# Reading the interface between a minibinder and a DUF3179 protein

The target is a bacterial DUF3179 domain-containing protein.

Target sequence: MNGFDLSKTDVPADEILSGGPGRDGIPAILRPEFDRASVAAWLAPSDRVLSIEIDSDARAYPIRILNWHEIVNDVVGGVPVVISFCPLCGTGMAFDRRAGDKPLTFGVSGLLYNSDVLMYDHQTESLWSQILMKAISGEMRGKPLRILPLDQTTLADFKARHPSGKVLSTRTEHDRDYGRSPYRDYAYSPLIYFPVSNRDERLPTKEPVAGIIVGGRAKAYPIRRLETGPDRFQDRIGGVALDIEYDKGADLIRVNDPAGRPIPVVRAFWFAWAAFHPRTEIFSTGR

Starting minibinder sequence: SEDEYYELMVYVMAFKYNGKKIPESDYQKIKEKIEENNDEILEFLEKNFDPEVVEFLVEQGLLKR

Folding the sequences together gives this model.
């Protein structure tokens, strides 16, 4: 399937589907170029970006670009990283791409599991699930990806927090209309384009959630519940106390442990989070 | 344009996996757009897409080889 070996997989091989594109039919970005945030005039302040900061190196990746490319291979603060975005799941994640002596580089396989993109590494041609945070087939099968903290926020928030930050440029070696989404109104439709292993009706299909995993326990925070709640509150997952901040203006959630260390947050549509985490708790106002 | 072809392919593949017919009005618009640009779309798909996509579109009466 798209030239990948599926003879041994950590997920049911018959649940790995073609998304339509062949291998690299959606071109990943291998040599990203950046502009100063002040010159990204083609973006509105409210436009969504994925952002990361390592060692004072702050970068934003517009979802308008990632809708067409899904994967960026970058170096941030001297750390080799991969930024992944699945428009079908509404999920952006960041990983350390170092393996042994040399970092892996990632491409778009054209394959899906639970509606989520599967990446592949150019070195071994193994398939990797971003939401499972591991290789699911090939030579690297079972190897973890180390998740890094990533904000899914607005351009305005990024610029305010990082005045010297950089924004991924439209100079991508590809001719795309980045002002346009190839997914139409998918985010607002109850339709799932590609099937998932399980459906969970505890929340609407496209309900935006923030997902957190602590000690092997998953919990989903429906964004609409955060919008009507306090800007900062405490919660617990598996006995671990969490300090949760939600910036309503930026639609940005950040979570810290008791030592003040950031805990990675995974944004997703409910249907995708629940398919990967069927035992997930759902945050309730308790009222 | 290639952006439009990409958008059309994502939309059409969603109906394949859901086992549903494309709504008639959307089918006719898609068919007209493909017919106007058949050779260009075929070249784009052969370069960037799984061969099964071309086969599916031909079976649906949307694309000609």
């Amino acid at each position: 399937m798209n030239g990948f070996d599926l003879s041994k997989t950590d997920v049911p091989a018959d649940e790995i589907l073609s998304g339509g594109p062949g291998r690299d039919g959606i071109p990943a970005i291998l040599r990203p170029e950046f502009d100063r945030a002040s010159v990204a005039a083609w973006l509105a302040p409210s436009d969504r970006v994925l952002s990361i900061e390592i060692d004072s190196d702050a970068r934003a990746y517009p979802i308008r670009i990632l809708n067409w490319h899904e994967i960026v291979n970058d170096v941030v603060g001297g750390v080799p990283v991969v930024i992944s975005f699945c428009p079908l799941c509404g999920t952006g994640m960041a990983f350390d791409r170092r393996a042994g002596d040399k970092p892996l580089t990632f491409g778009v396989s054209g394959l899906l599991y639970n509606s989520d993109v599967l990446m592949y590494d150019h070195q071994t041609e193994s398939l990797w699930s971003q939401i499972l945070m591991k290789a699911i087939s090939g030579e690297m099968r079972g190897k973890p990806l180390r998740i890094l903290p990533l904000d899914q926020t607005t351009l305005a928030d990024f610029k305010a927090r990082h005045p010297s930050g950089k924004v991924l440029s439209t100079r991508t070696e590809h001719d795309r209309d980045y002002g346009r989404s190839p997914y139409r109104d998918y985010a607002y439709s109850p339709l799932i384009y590609f099937p998932v292993s399980n459906r969970d009706e505890r929340l609407p299909t496209k309900e935006p959630v923030a997902g957190i995993i602590v000690g092997g326990r998953a919990k989903a925070y429906p964004i609409r519940r955060l919008e009507t709640g306090p800007d900062r509150f405490q919660d617990r997952i598996g006995g671990v106390a969490l300090d949760i901040e939600y910036d309503k203006g930026a639609d940005l959630i950040r979570v810290n442990d008791p030592a003040g260390r950031p805990i990675p947050v995974v944004r997703a549509f409910w249907f995708a989070w629940a398919a990967f985490h069927p035992r997930t708790e759902i945050f309730s106002t308790g009222r | 344009s290639e952006d439009e072809y990409y958008e059309l392919m994502v939309y059409v593949m969603a109906f394949k996996y859901n086992g549903k017919k494309i709504p008639e009005s959307d089918y006719q618009k898609i068919k007209e757009k493909i017919e106007e640009n058949n050779d260009e779309i075929l070249e784009f798909l052969e370069k960037n897409f799984d061969p099964e996509v071309v086969e599916f579109l031909v079976e649906q009466g949307l694309l000609k080889r």

Every structure here is a computed model of target and binder together, and every outcome is predicted from such models, not measured.

## Helix 1 and the target's arginines

The first mutant, E7A/A14Y/D50Q, ranks worse than the starting design, which remains the reference (the best design so far, on which each mutant is built). In the reference, binder E7 on helix 1 forms a salt bridge with target R180 and lies against P182 and R184. Farther along that helix, A14 meets target Y193, while D50, in the loop before helix 3, shares a backbone hydrogen bond with target G20.

The mutant cannot be placed reliably on the target, so its new contacts are unknown. A lost charge pair or a tyrosine crowded into an alanine's space could hurt, but the three effects cannot be separated.

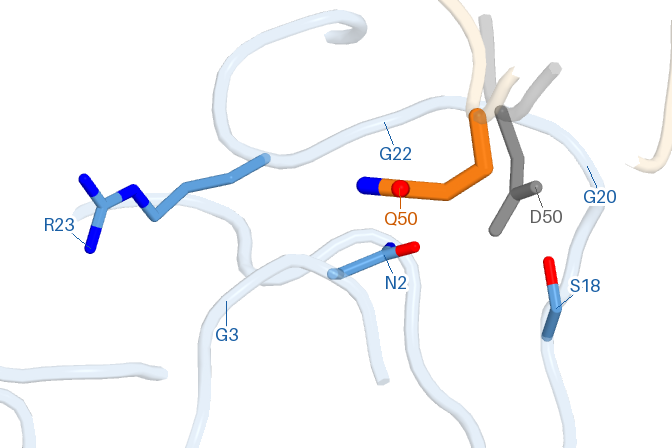
D50Q overlaid on the reference pose near target S18, G20 and G22, with the old side chain gray, the new one orange and target residues blue. Throughout, dashed lines are the polar contacts of just the one model drawn; the text counts only contacts that most of the models share.

E4Y/E7N/D50H is predicted to bind more weakly than the reference. Binder E4 on helix 1 only grazes target R180, whereas E7 pairs with it and D50 bonds to the target backbone. The model settles on no clear arrangement for the mutant. Removing three acidic side chains, two of them near an arginine, plausibly costs electrostatic attraction, though no single substitution can be blamed.

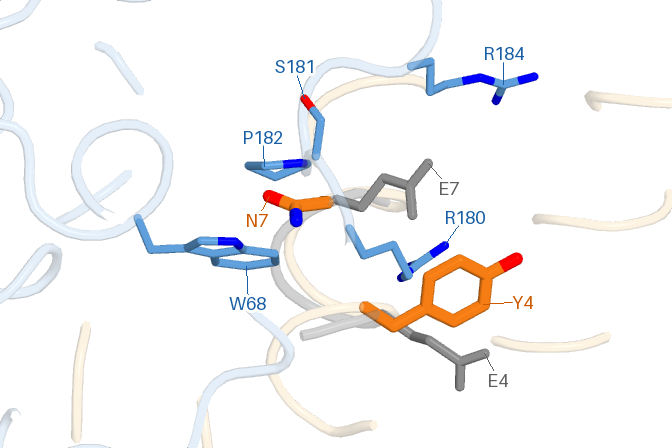
E7N and E4Y overlaid on the reference pose beside target W68, R180, P182 and R184.

K29E, on helix 2, is computed to be favorable and becomes the reference. The lysine has no lasting contact with the target, but the glutamate forms a salt bridge with target R184. Replacing a like charge with an opposite one near this arginine is the likely benefit. Helix 1 gains contacts too: binder E7 now also pairs with R184, and binder Y11 and M13 rest against target Y193 and G19, respectively.

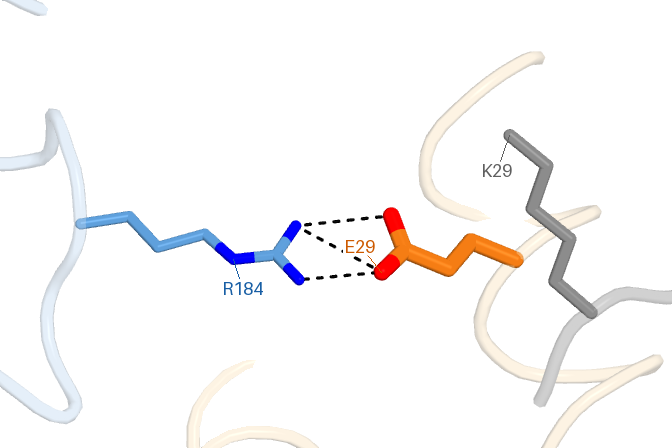
K29E on the binder, shown with target R184.

## The glycine-rich loop and the W68 patch

With K29E in place, M13Q ranks far worse. Binder M13, on helix 1, lies across target G19, G20 and F194. Glycines leave their backbone open to close approach, and a flexible, nonpolar methionine can cover both that surface and the neighboring ring. Glutamine is of similar length, but its amide is probably costly to bury here. No dependable complex emerges for it.

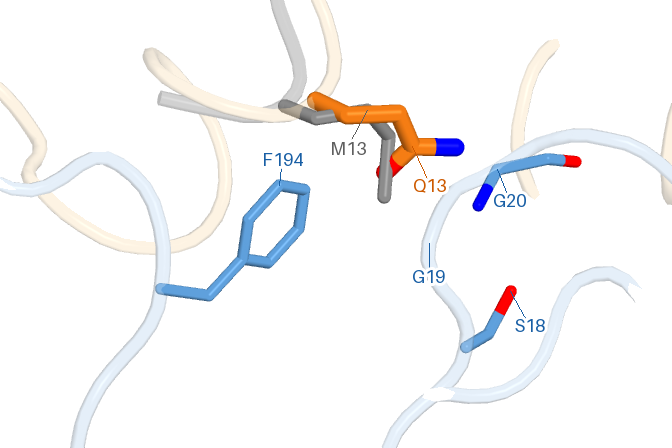
M13Q beside target S18, G19, G20 and F194.

The calculation strongly disfavors F49L, in the loop after helix 2. Binder F49 sits against target G20 and P21, and flat aromatic faces generally fit well on glycine and proline. The leucine mutant has no well-defined position on the target. Since leucine is also hydrophobic, the result suggests that the ring's shape and area matter.

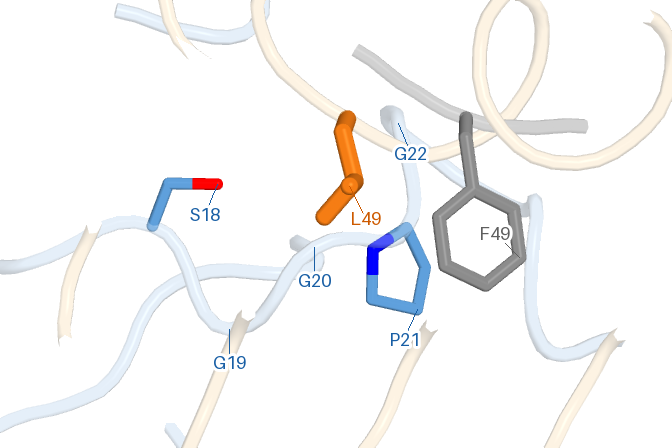
F49L overlaid on the reference pose along target S18 to G22.

D3M, near the start of helix 1, gives a much poorer predicted binder. Binder D3 nestles against target W68 and R176 and hydrogen-bonds to the backbone of D177. Methionine's contacts cannot be assigned with confidence. A short carboxylate seems suited to a site offering both a backbone partner and a nearby positive charge, neither of which methionine serves well.

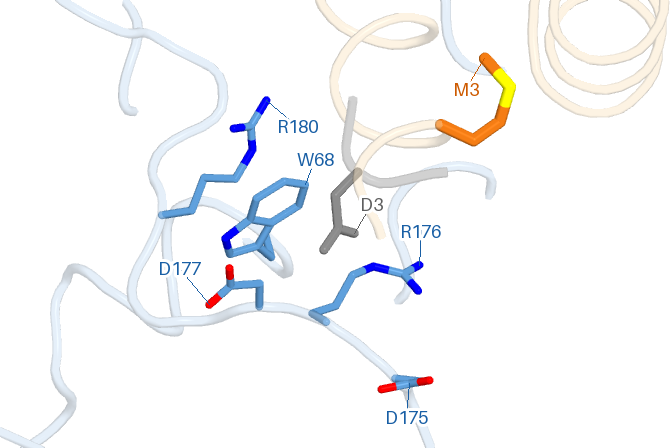
D3M overlaid on the reference pose near target W68, R176 and D177.

Taken together, D3P/Y17W/F49Y ranks far worse than the reference. Besides altering the D3 and F49 sites, it replaces binder Y17 on helix 1, which touches target L17, F194 and P195 and hydrogen-bonds to the backbone of S18. Proline removes a carboxylate, tryptophan trades a hydroxyl for a larger ring system, and tyrosine adds a hydroxyl at position 49. Any of these could be responsible, and there is no trustworthy model of the complex to narrow it down.

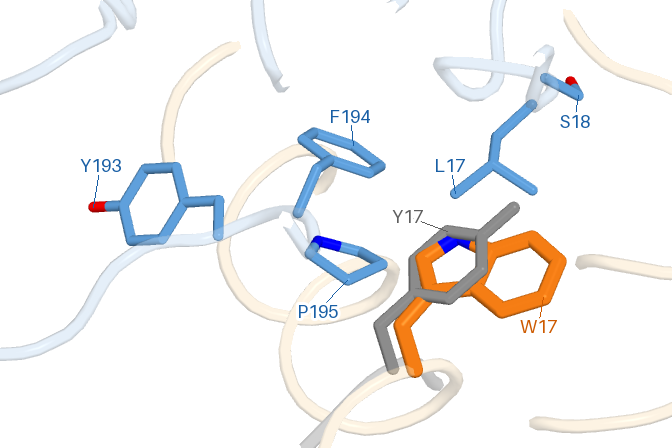
Y17W among target L17, S18, Y193, F194 and P195.

The loop substitution D50L is predicted to bind much more weakly. In this reference, binder D50 holds target G20 through a bond between backbones, which leucine could in principle keep, so that contact alone does not explain the result. The mutant's placement is unresolved. Aspartate often stabilizes turns and the starts of helices, so it may help shape this binder loop.

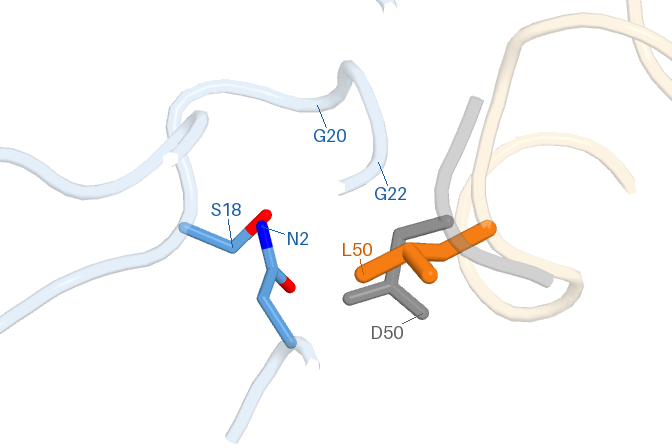
D50L near target N2, S18, G20 and G22.

## Around target L191 and R184

I22S, in the loop between helices 1 and 2, is computed to be highly unfavorable. Binder I22 only brushes target L191, which seems too little to account for so large an effect, and the serine mutant yields no reliable contacts to compare. One possibility is that a nonpolar side chain here supports the binder's own fold in a way that a small, polar serine cannot.

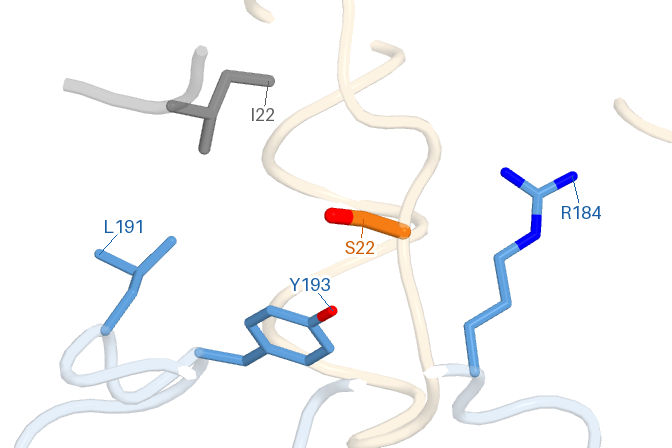
I22S overlaid on the reference pose near target R184, L191 and Y193.

Back on helix 1, E7D ranks far worse. In the reference, binder E7 bridges to both target R180 and R184 and leans on P182. Aspartate keeps the charge but is one methylene shorter, and the model finds no convincing way to seat this mutant. The natural inference is that position 7 needs reach as well as negative charge.

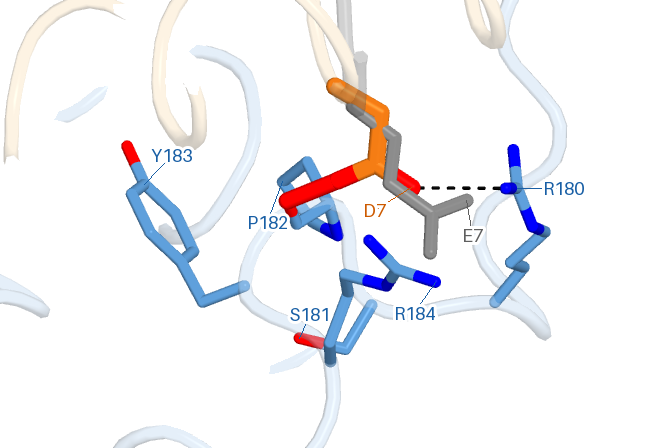
E7D facing target R180, S181, P182, Y183 and R184.

I30M, on helix 2, gives a better predicted binder and joins K29E in the reference. Neither isoleucine nor methionine makes a persistent target contact here. Elsewhere, binder D50 gains a hydrogen bond to target S18, while binder Y6 and Y11 lose their packing against target I26 and Y193, respectively. A small adjustment in how the helices fit together is possible, but the contacts offer no direct explanation.

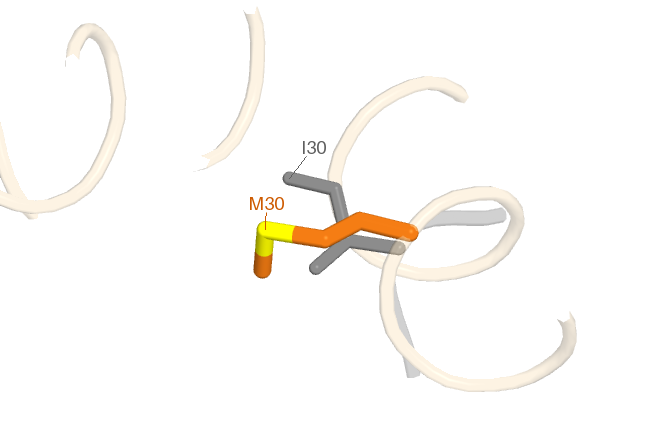
I30M on the binder, with no target residue close enough to be drawn.

## Helix 1 and the binder's connecting loops

On the K29E/I30M background, D50L is strongly disfavored by the calculation. Binder D50 now bonds to target S18 as well as to the G20 backbone, and leucine's side chain cannot form hydrogen bonds. Once more the mutant has no clear binding position. Seeing this on both backgrounds suggests that the aspartate's role goes beyond the S18 bond, perhaps to the geometry of the loop.

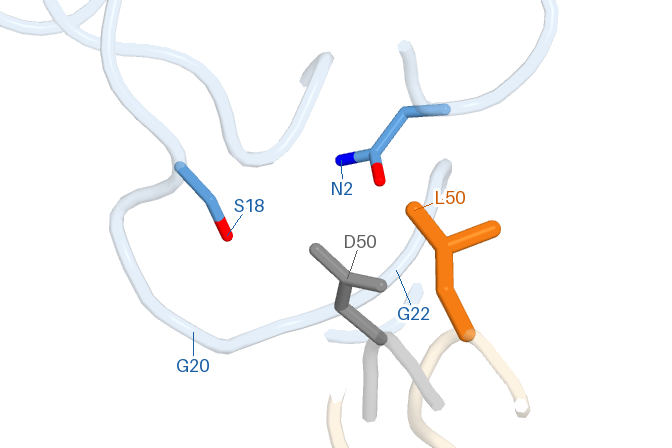
D50L overlaid on the reference pose beside target N2, S18, G20 and G22.

The charge reversal E7K is predicted to bind far more weakly. In the current reference, binder E7 pairs with target R180 and rests on P182. Lysine would remove that pairing and bring a positive charge toward an arginine-rich loop. Repulsion is a reasonable inference, although the mutant complex is too uncertain to show it.

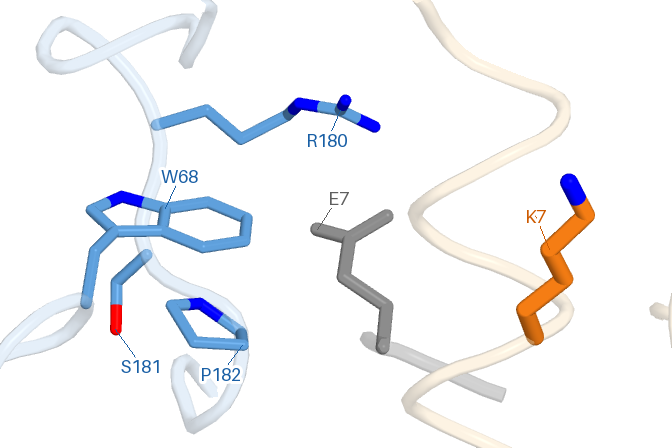
E7K overlaid on the reference pose near target W68, R180, S181 and P182.

Y6V/K21R/N48Y makes a much poorer predicted binder. Binder Y6 on helix 1 lies against target W68 and hydrogen-bonds to the G25 backbone. The binder's loop residue K21 just reaches target L191, and its N48, at the end of helix 2, shares a backbone bond with target G22. No credible placement is found for the mutant. Valine has neither tyrosine's ring nor its hydroxyl, which makes Y6V a plausible suspect, but its effect is not isolated.

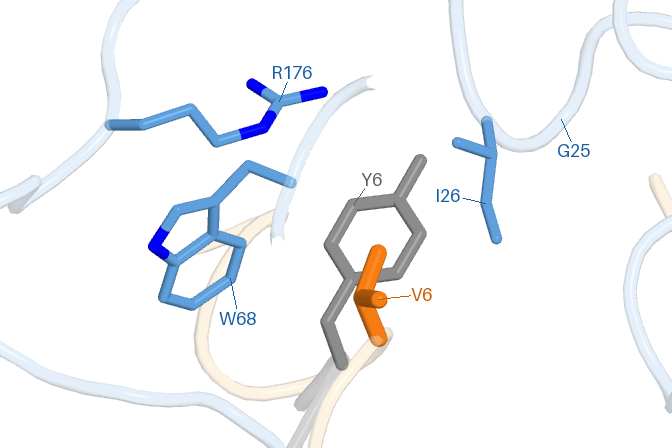
Y6V near target G25, I26, W68 and R176.

Y11L/I22V/N48Y is predicted to bind more tightly, and all three substitutions pass into the reference. On helix 1, binder Y11 grazes target Y193, whereas L11 grazes R184. Shortening binder I22 to valine reduces its packing against target L191 to a light touch but keeps the position nonpolar. Binder Y48 retains the backbone bond that N48 makes with target G22.

These contacts do not reveal the source of the gain, so the credit belongs to the set. N48Y is at least tolerated in this company, which points suspicion in the previous mutant toward Y6V or K21R.

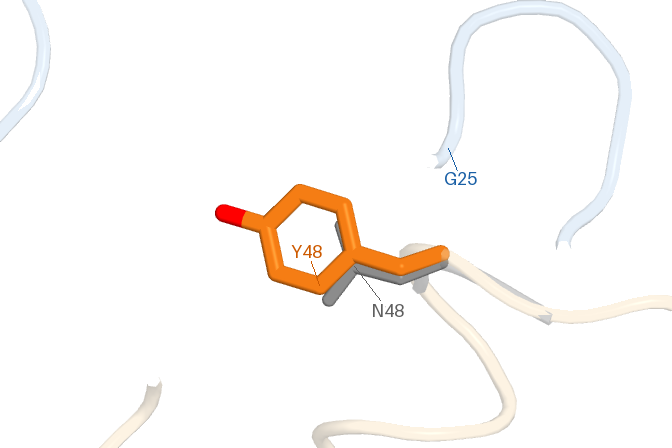
N48Y on the binder, shown with target G25.

Y17I, on helix 1, ranks far worse than this new reference. Binder Y17 spreads its ring over target L17, F194 and P195 while bonding to the S18 backbone. The isoleucine mutant cannot be positioned with confidence. Its shorter, branched side chain has no hydroxyl and probably can neither span that surface nor replace the bond.

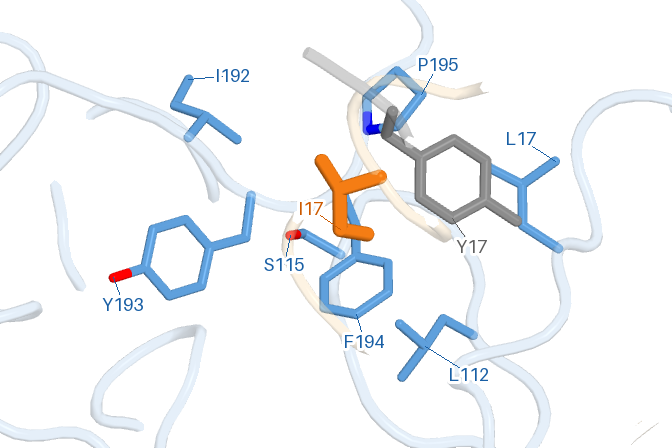
Y17I overlaid on the reference pose near target L17, Y193, F194 and P195.

## The interface as a whole

The best design overall is Y11L/I22V/K29E/I30M/N48Y. It ranks far better than the start, and its interface is modeled with confidence.

Its sequence: SEDEYYELMVLVMAFKYNGKKVPESDYQEMKEKIEENNDEILEFLEKYFDPEVVEFLVEQGLLKR

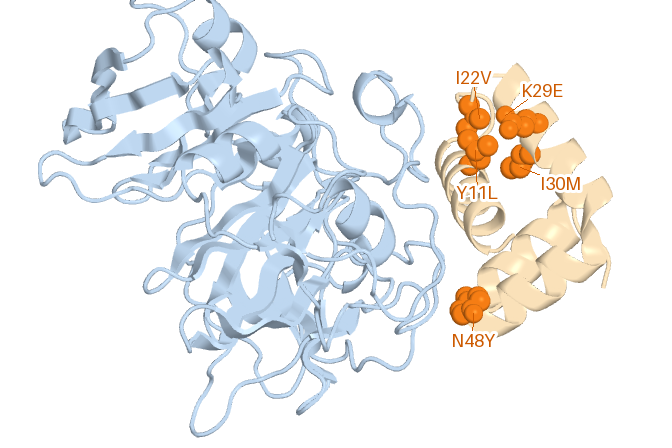
The whole final complex, with the target pale blue, the binder pale orange and the side chains that differ from the start as orange spheres.

The predictions favor acidic side chains opposite the target's arginines. In the best design, binder E7 pairs with target R180 and R184, E29 with target R184, and E2 with target R176. Position 7 appears to need glutamate's length as well as its charge. At target W68, the favored arrangement has binder D3 and Y6, each combining packing with a hydrogen bond to the target backbone, though the case for Y6 rests on its contacts and a combined mutant.

Along the target's glycine-rich loop and its Y193 to P195 stretch, the predictions favor particular shapes on the binder: a flexible, nonpolar M13, an aromatic F49, and Y17 with its ring and hydroxyl. Binder V10, A14 and V53 add nonpolar contact, while N18, Y48 and D50 bond to the target backbone. Aspartate is preferred at 50, and a nonpolar residue at 22 despite its light contact. Methionine is favored over isoleucine at 30, for reasons the interface does not show.

The calculations argue against shortening or reversing the charge of binder E7, making positions 13 or 22 polar, replacing D3 or D50 with hydrophobic residues, and exchanging the rings at 17 and 49 for aliphatic side chains.